# A helical minibinder on a DUF402 domain-containing protein

The target is a DUF402 domain-containing protein from a Chloroflexota bacterium, and the binder is a minibinder of 74 residues.

Target sequence: MMKKIRNEMKSIDVIKLDHEGRETFRYQGQVLKQDQDKLVLEAYFGFEEVVVEDLIIIKGDRFVERFYSDRWYNIFEIHAGEDDQLKGWYCNIGHPAVFENGSVSYRDLALDLLVYPDGRQVVLDEDEFATLDVSEEIKQQARQGLRELQTYIERIRKDLS

Starting binder sequence: NEIMEVIDKLFKASKDPDFRKQLSRIIYLIMFKGEIDDKKIEIAEKLLKKYSGNPEVRRLLIQLIELMKEKKNR

Predicted complex (target, then binder):
Amino acid sequence: MMKKIRNEMKSIDVIKLDHEGRETFRYQGQVLKQDQDKLVLEAYFGFEEVVVEDLIIIKGDRFVERFYSDRWYNIFEIHAGEDDQLKGWYCNIGHPAVFENGSVSYRDLALDLLVYPDGRQVVLDEDEFATLDVSEEIKQQARQGLRELQTYIERIRKDLS
Amino acid sequence: NEIMEVIDKLFKASKDPDFRKQLSRIIYLIMFKGEIDDKKIEIAEKLLKKYSGNPEVRRLLIQLIELMKEKKNR
Repeated sequence: MMKKIRNEMKSIDVIKLDHEGRETFRYQGQVLKQDQDKLVLEAYFGFEEVVVEDLIIIKGDRFVERFYSDRWYNIFEIHAGEDDQLKGWYCNIGHPAVFENGSVSYRDLALDLLVYPDGRQVVLDEDEFATLDVSEEIKQQARQGLRELQTYIERIRKDLS
Repeated sequence: NEIMEVIDKLFKASKDPDFRKQLSRIIYLIMFKGEIDDKKIEIAEKLLKKYSGNPEVRRLLIQLIELMKEKKNR
């Protein structure tokens, strides 16, 4: 007898932290791939609807989430639950992810990047980021991370097309 | 999750596009944007004031705001 879950994916807790390291949200995903400094997992959107600029996310949409222990961002690739068509990418700027037994955590820094399938990019919450109570060194790491993400995500986008 | 259940009921209670857009913003703030704080609760309270004329929406928003306050206090 074959157990689909046992043979295909492992469950992992995803723990979002604020800039002070306090847990703000957690959910479970299924591990798709894990390397030394990269984790790819899958999760499904559980709320009725969220609208972020021109991106509409609804219950059942599939998130493919990429976390990095050596980069100041993560990447959430969003597919329609109905037909798996690409909707876009929502990317958090934050401290590099921490991988532990059964969990991945990251400290969010308010700044986000939204990328549409046609390559249009929108930087979100710059005003919240500007007033965030963290050191200037951390803010500069976050800005550098955003610049690196803006370049890297274009490679990901072109590889899917 | 009690907050998620109340939000789902709110979506069913009103099909007003402006209301649903603002409600979606609250979900975005809870799920994507860190800890529930006074500014996020204030956004929900403004929504309550604007839509208090619909009794079901009013009742559910009061419930939502109380749940948000409870989570803020841990």

Every structure here, and every change in binding, was computed rather than measured.

## Helix 2 and helix 1 beside Glu49 and Val51

The first step was S24G, in the binder's helix 2. The model suggested that S24G left affinity for the target far higher than before, and it became the current lead. The starting design had no pose that could be trusted, so old and new contacts cannot be compared. In the new model, the backbone of Gly24 hydrogen-bonded with the backbone of the target's Val51. Glycine has no side chain, which may have let the two backbones come close.

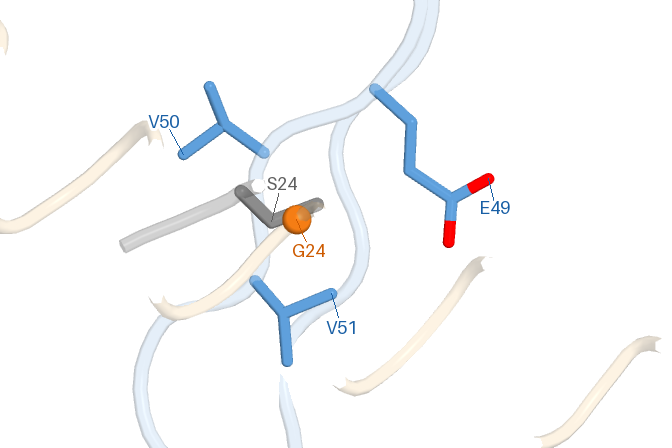
Close-up of S24G beside the target's Glu49, Val50 and Val51, with the old side chain gray, the new residue orange and the target's residues blue. Each close-up shows one of several predicted models, with close polar atoms joined by dashes; the text goes by what most predictions agree on, which may be fewer bonds.

The next step was F11L, in helix 1. With F11L, the overall complex was predicted to be far more loosely bound, and the lead stayed as it was. Phe11 had lain against the target's Glu48 and Glu49; Leu11 sat against Phe47 and Glu48 instead. The whole pose shifted, and the binder's Lys21 lost Val51 while Phe32 lost Phe25 and Phe47. Leucine is smaller than phenylalanine and has no aromatic ring, so it may have held this spot less well.

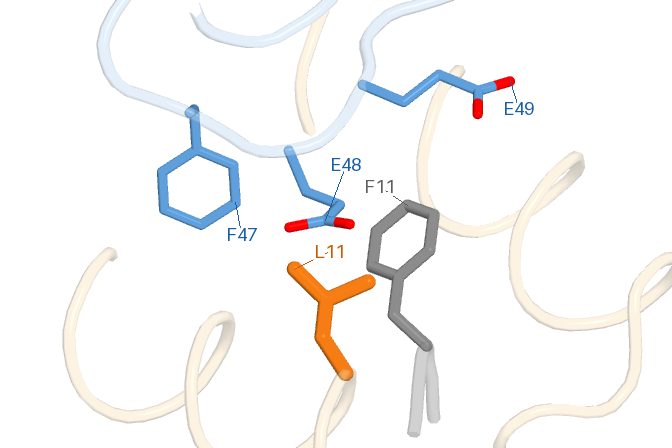
Close-up of F11L with the target's Phe47, Glu48 and Glu49.

K21P/I27M followed, both in helix 2. With K21P/I27M, the binder was predicted to bind the target about as tightly as before, so the lead was kept. Lys21 had rested on the target's Val51, whereas Pro21 made only slight contact with Glu49 and Val51. Ile27 had covered Val50; Met27 covered Val50 and also reached Phe47. The binder's Phe32 moved too, gaining Val50 and Tyr90 and losing Phe25 and Phe47. These gains and losses may have offset one another.

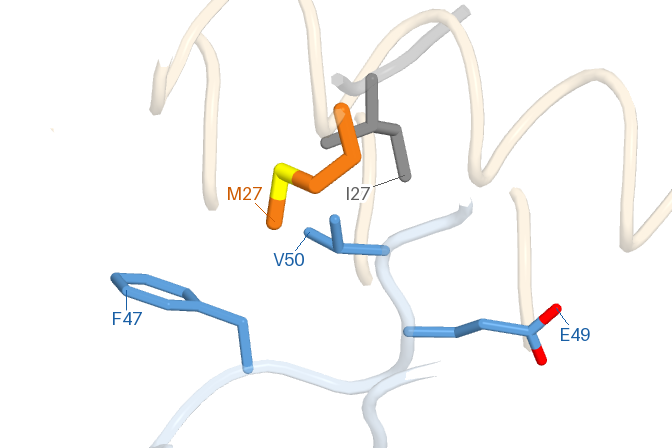
Close-up of I27M, from the step that paired it with K21P, with the target's Phe47, Glu49 and Val50.

## The aromatic and acidic patch: Phe47, Glu48 and Glu49

S14L/I27M brought the same change at 27 together with one in the loop between the helices. It seemed that S14L/I27M, when placed in the current lead, was favorable to predicted binding, and both changes were carried forward. Residue 14 had no steady contact with the target as serine or as leucine. Met27 again reached Phe47 as well as Val50. Elsewhere on the binder, Arg20 gained Glu48, Met31 gained Phe45, and Phe32 exchanged Phe25 and Phe47 for Val50. Methionine's long, flexible side chain may have helped, but the two changes were not separated.

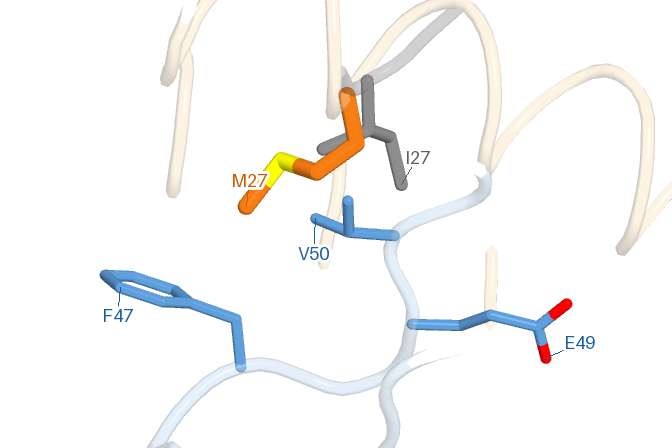
Close-up of I27M, from the step that paired it with S14L, with the target's Phe47, Glu49 and Val50.

M4Q/R20F came next, with one change in each helix. The model suggested that M4Q/R20F left affinity for the target far lower than before, and neither was kept. Gln4 still lay against the target's Phe47, as Met4 had. Arg20 had formed salt bridges with Glu48 and Glu49, while Phe20 only grazed Glu49. Phenylalanine has no charge to pair with these acids, a likely part of the loss, though the changes were made together.

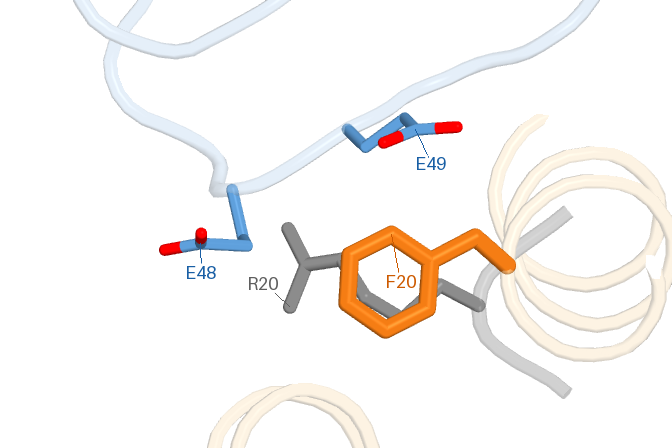
Close-up of R20F with the target's Glu48 and Glu49.

F11A/M31L again touched both helices. With F11A/M31L, the overall complex was predicted to be more loosely bound, and the lead was unchanged. Ala11 made no steady contact with the target, where Phe11 had covered Glu48 and Glu49. Leu31 kept Met31's contacts with Phe25, Phe45 and Phe47. The small alanine may have left a gap, which would point to position 11, but M31L was not tested alone.

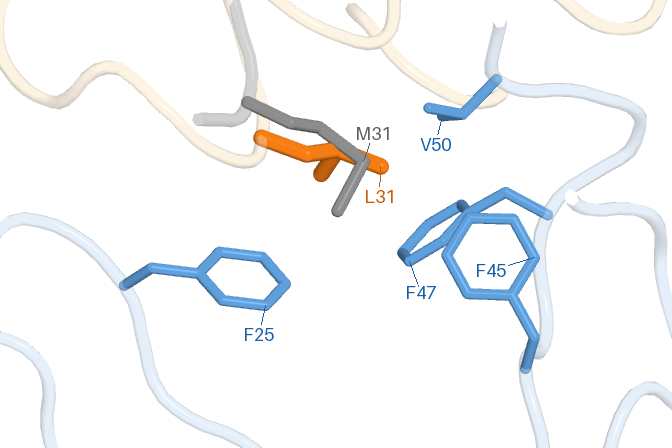
Close-up of M31L with the target's Phe25, Phe45, Phe47 and Val50.

## Helix 2 along the valines and Tyr90

R25K was a single change in helix 2. With R25K, the binder was predicted to bind the target about as tightly as before, and Arg25 stayed in the lead. Both side chains lay along the target's Val51. Each is long and positively charged, which may be why they were interchangeable.

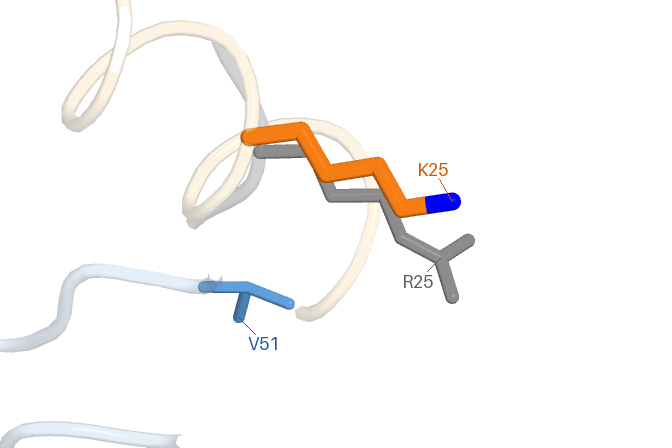
Close-up of R25K with the target's Val51.

K21I/G24Y altered two nearby positions in the same helix. It seemed that K21I/G24Y, when placed in the current lead, was highly unfavorable to predicted binding, and neither was adopted. Lys21 had only lightly touched the target's Glu49 and Val51, while Gly24 had held its backbone hydrogen bond with Val51. The new model gave no reliable placement, so its contacts cannot be read. A bulky tyrosine may have been hard to fit where glycine sat so close to the target, but K21I could also have contributed.

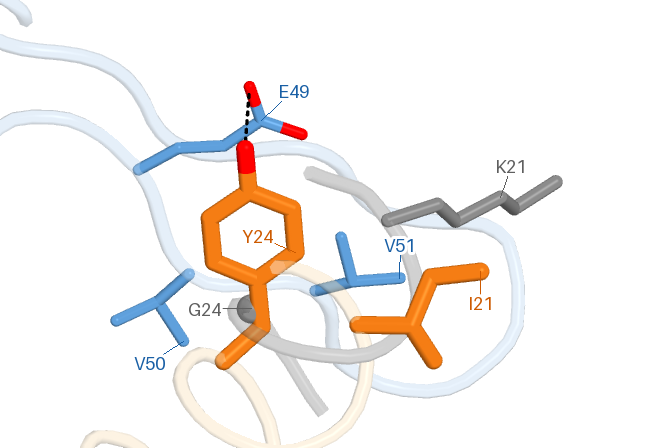
Close-up of K21I/G24Y with the target's Glu49, Val50 and Val51.

Y28W changed one aromatic residue of helix 2 for another. The model suggested that Y28W left affinity for the target far lower than before, and Tyr28 was retained. Tyr28 had lain over the target's Val50, Val51, Val52 and Tyr90 and hydrogen-bonded to Tyr90. Trp28 kept that bond and most of the contacts, losing Val51. Tryptophan's larger ring system may have fitted poorly, but the contacts alone do not account for so large a drop.

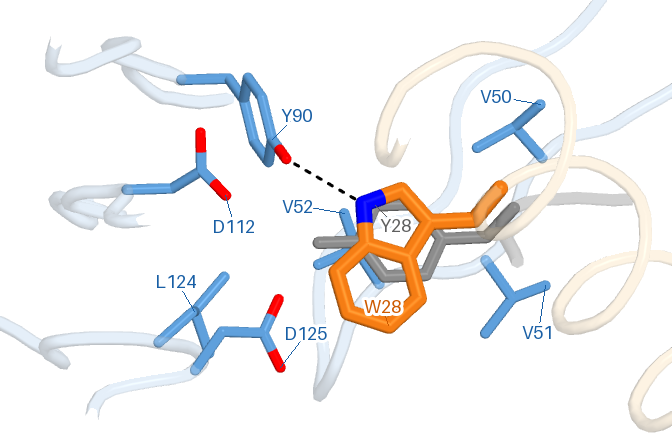
Close-up of Y28W with the target's Val50, Val51, Val52, Tyr90, Asp112, Leu124 and Asp125.

## From Phe25 and Phe47 to the loop near Glu128

M31I/D37K paired a change near the end of helix 2 with one in the loop after it. With M31I/D37K, the overall complex was predicted to be more tightly bound, and both changes joined the lead. Ile31 kept the target's Phe25 and Phe47 but gave up Phe45. Asp37 had made no steady contact, whereas Lys37 formed a salt bridge with the target's Glu128. That pairing of opposite charges is a plausible source of the gain, though M31I was not separated from it.

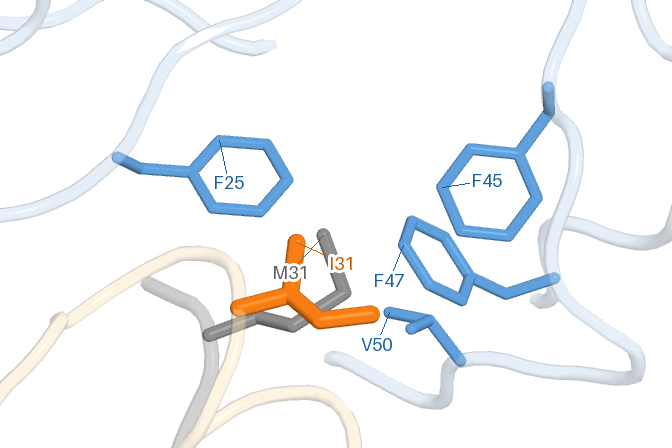
Close-up of M31I with the target's Phe25, Phe45, Phe47 and Val50.

M4I/D8E tested two positions in helix 1. With M4I/D8E, the binder was predicted to bind the target about as tightly as before, so the lead stood. Ile4 lay against the target's Phe47, as Met4 had. Asp8 had made no steady contact; the side chain of Glu8 hydrogen-bonded to the backbone of Glu48, but its negative charge also sat near that of Glu48. The two effects may have cancelled.

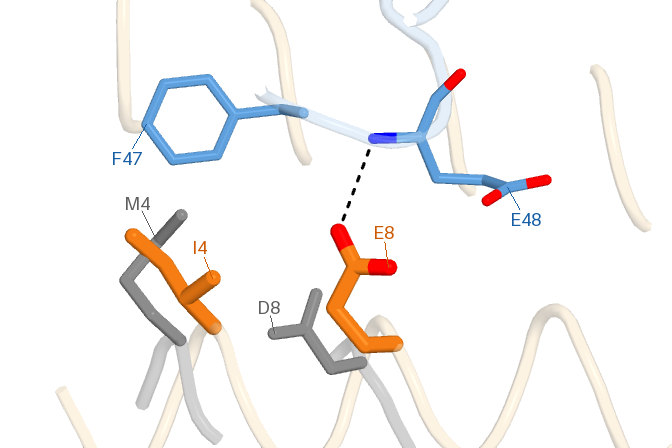
Close-up of M4I/D8E with the target's Phe47 and Glu48.

D8E/R25K combined two changes already seen. It seemed that D8E/R25K, when placed in the current lead, was inconsequential for predicted binding, and neither was taken up. Glu8 found no steady contact this time, and Lys25 covered the target's Val51 just as Arg25 had. With the contacts so little altered, a level result is unsurprising.

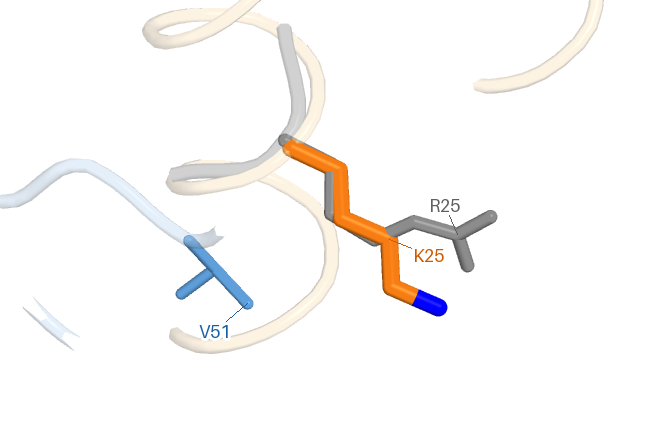
Close-up of R25K, from the step that paired it with D8E, with the target's Val51.

K21R/E35D reached from helix 2 to the loop beyond it. The model suggested that K21R/E35D left affinity for the target about where it was, and the lead did not change. Arg21 lay against the target's Val51, as Lys21 had. Glu35 had sat near the like charge of Glu128, while the shorter Asp35 had no steady contact. Easing that repulsion brought no clear predicted gain.

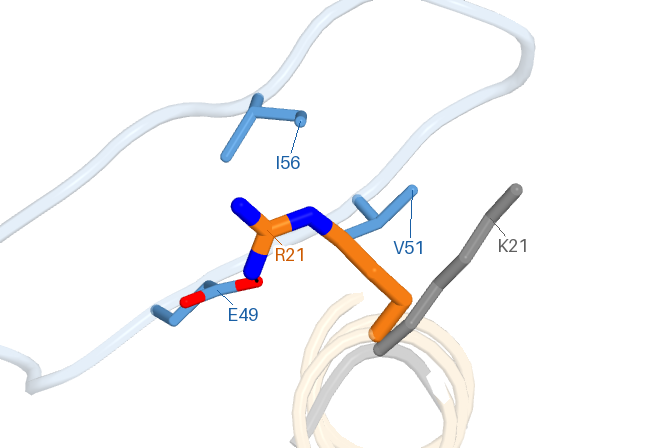
Close-up of K21R with the target's Val51, Glu49 and Ile56.

D8E was then made alone. With D8E, the overall complex was predicted to be about as tightly bound as before, and Asp8 remained. Glu8 came near the target's Glu48, a like charge, without a steady favorable contact. The extra length seems to have offered little here.

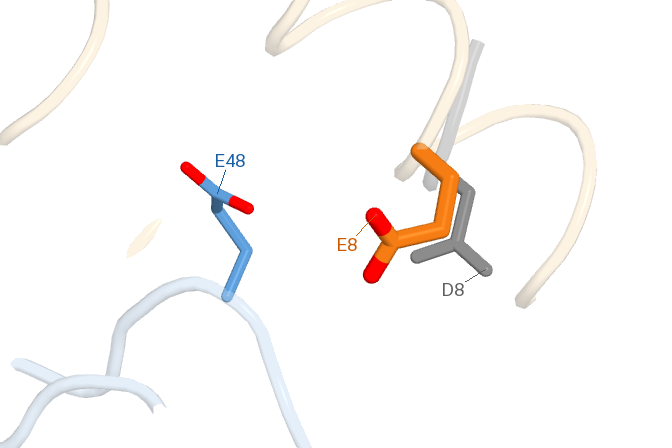
Close-up of D8E with the target's Glu48.

## Glu48, Glu49 and the valines again

R20G/R25N shortened two arginines of helix 2. With R20G/R25N, the binder was predicted to bind the target far less tightly, and both arginines were kept. Gly20 lost the salt bridges with the target's Glu48 and Glu49, and Asn25 had only slight contact with Val51. Both changes removed a positive charge and much of the side chain's reach, which may explain the drop without showing which mattered more.

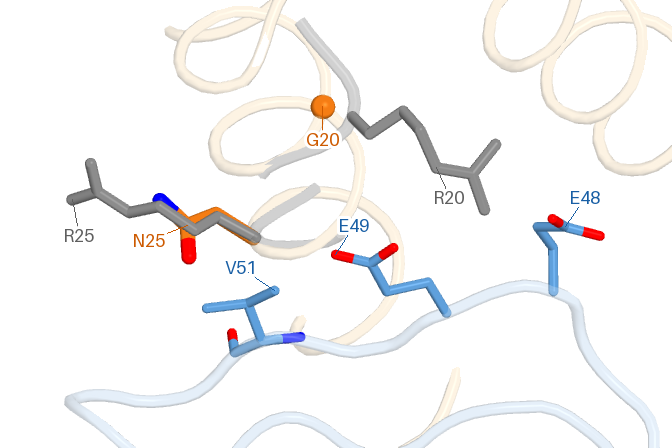
Close-up of R20G/R25N with the target's Glu48, Glu49 and Val51.

R25K was also made alone in this lead. It seemed that R25K, when placed in the current lead, was inconsequential for predicted binding, and Arg25 stayed. Lys25 again covered the target's Val51, in keeping with a need for length and positive charge that either residue can meet.

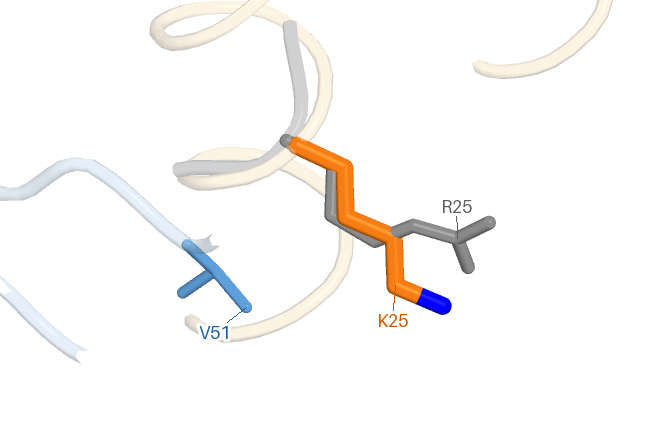
Close-up of R25K, made alone in the later lead, with the target's Val51.

F11Y/G24L changed both helices. The model suggested that F11Y/G24L left affinity for the target far lower than before, and neither was kept. Tyr11 only brushed the target's Glu49. Leu24 gained contact with Glu49, Val50 and Val51 and even preserved the backbone hydrogen bond with Val51. Arg20, however, lost its salt bridges with Glu48 and Glu49. Leucine's added bulk may have disturbed its surroundings, but either change could be responsible.

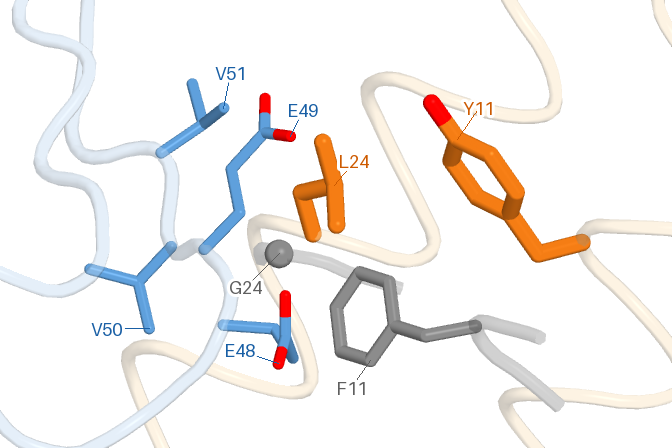
Close-up of F11Y/G24L with the target's Glu48, Glu49, Val50 and Val51.

F11Y/Y28F moved a hydroxyl onto position 11 and took one from position 28. With F11Y/Y28F, the overall complex was predicted to be more loosely bound, and the lead held. The side chain of Tyr11 hydrogen-bonded to the backbone of the target's Glu49 and still lay against Glu48. Phe28 kept Val52 and Tyr90 but lost Val50 and the hydrogen bond to Tyr90. Phenylalanine has no hydroxyl to make that bond, which may have outweighed the one gained at 11.

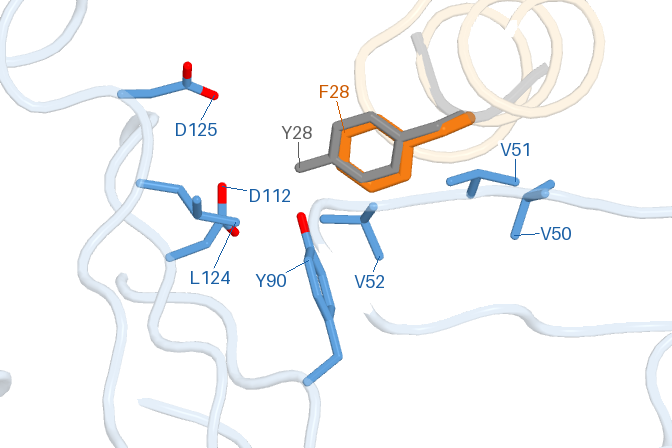
Close-up of Y28F with the target's Val50, Val51, Val52, Tyr90, Asp112, Leu124 and Asp125.

The best design overall was therefore the lead carrying S14L, S24G, I27M, M31I and D37K, predicted to bind far better than the starting design.

Best binder sequence: NEIMEVIDKLFKALKDPDFRKQLGRIMYLIIFKGEIKDKKIEIAEKLLKKYSGNPEVRRLLIQLIELMKEKKNR

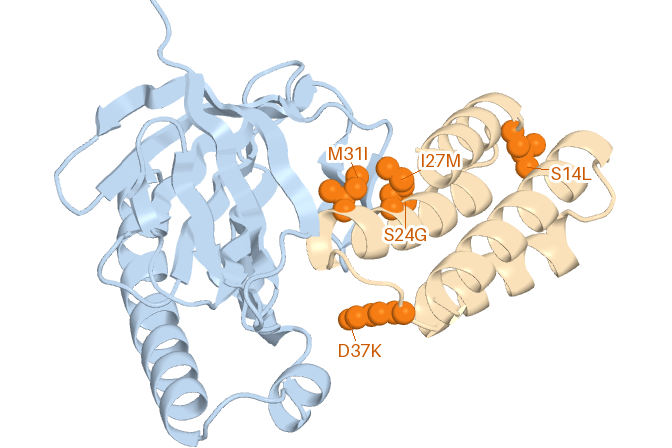
The whole complex, with the target pale blue, the binder pale orange and the side chains that differ from the start shown as orange spheres.

## What this target wants from a binder

The predictions favor a helix that lies close along the target's valine strand. Position 24 carried the clearest preference, for glycine: serine was far worse alone, and tyrosine and leucine did badly in pairs. Position 28 favored tyrosine, which covers the valines and hydrogen-bonds to Tyr90; tryptophan was far worse alone, and phenylalanine fared worse alongside F11Y.

At position 11, phenylalanine was favored against Glu48 and Glu49. Leucine was far worse alone, while alanine and tyrosine lost ground only in pairs. The same acids appear to want a positive charge from position 20, where arginine was best, though its replacements were never tested alone. Position 25 accepted arginine or lysine equally.

Around Phe25 and Phe47, greasy side chains at 27 and 31 suit the site, with methionine and isoleucine in the best design. Lysine at 37 is a reasonable partner for Glu128. The credit for these three remains shared with the changes made beside them. Phe32, among the target's aromatics, and Lys33, paired with Asp112 and Asp125, also belong to the modelled interface but were never varied.

What the predictions advise against is bulk at 24, loss of the aromatic ring at 11, and loss of positive charge at 20. Lengthening the acid at position 8, near Glu48, gained nothing.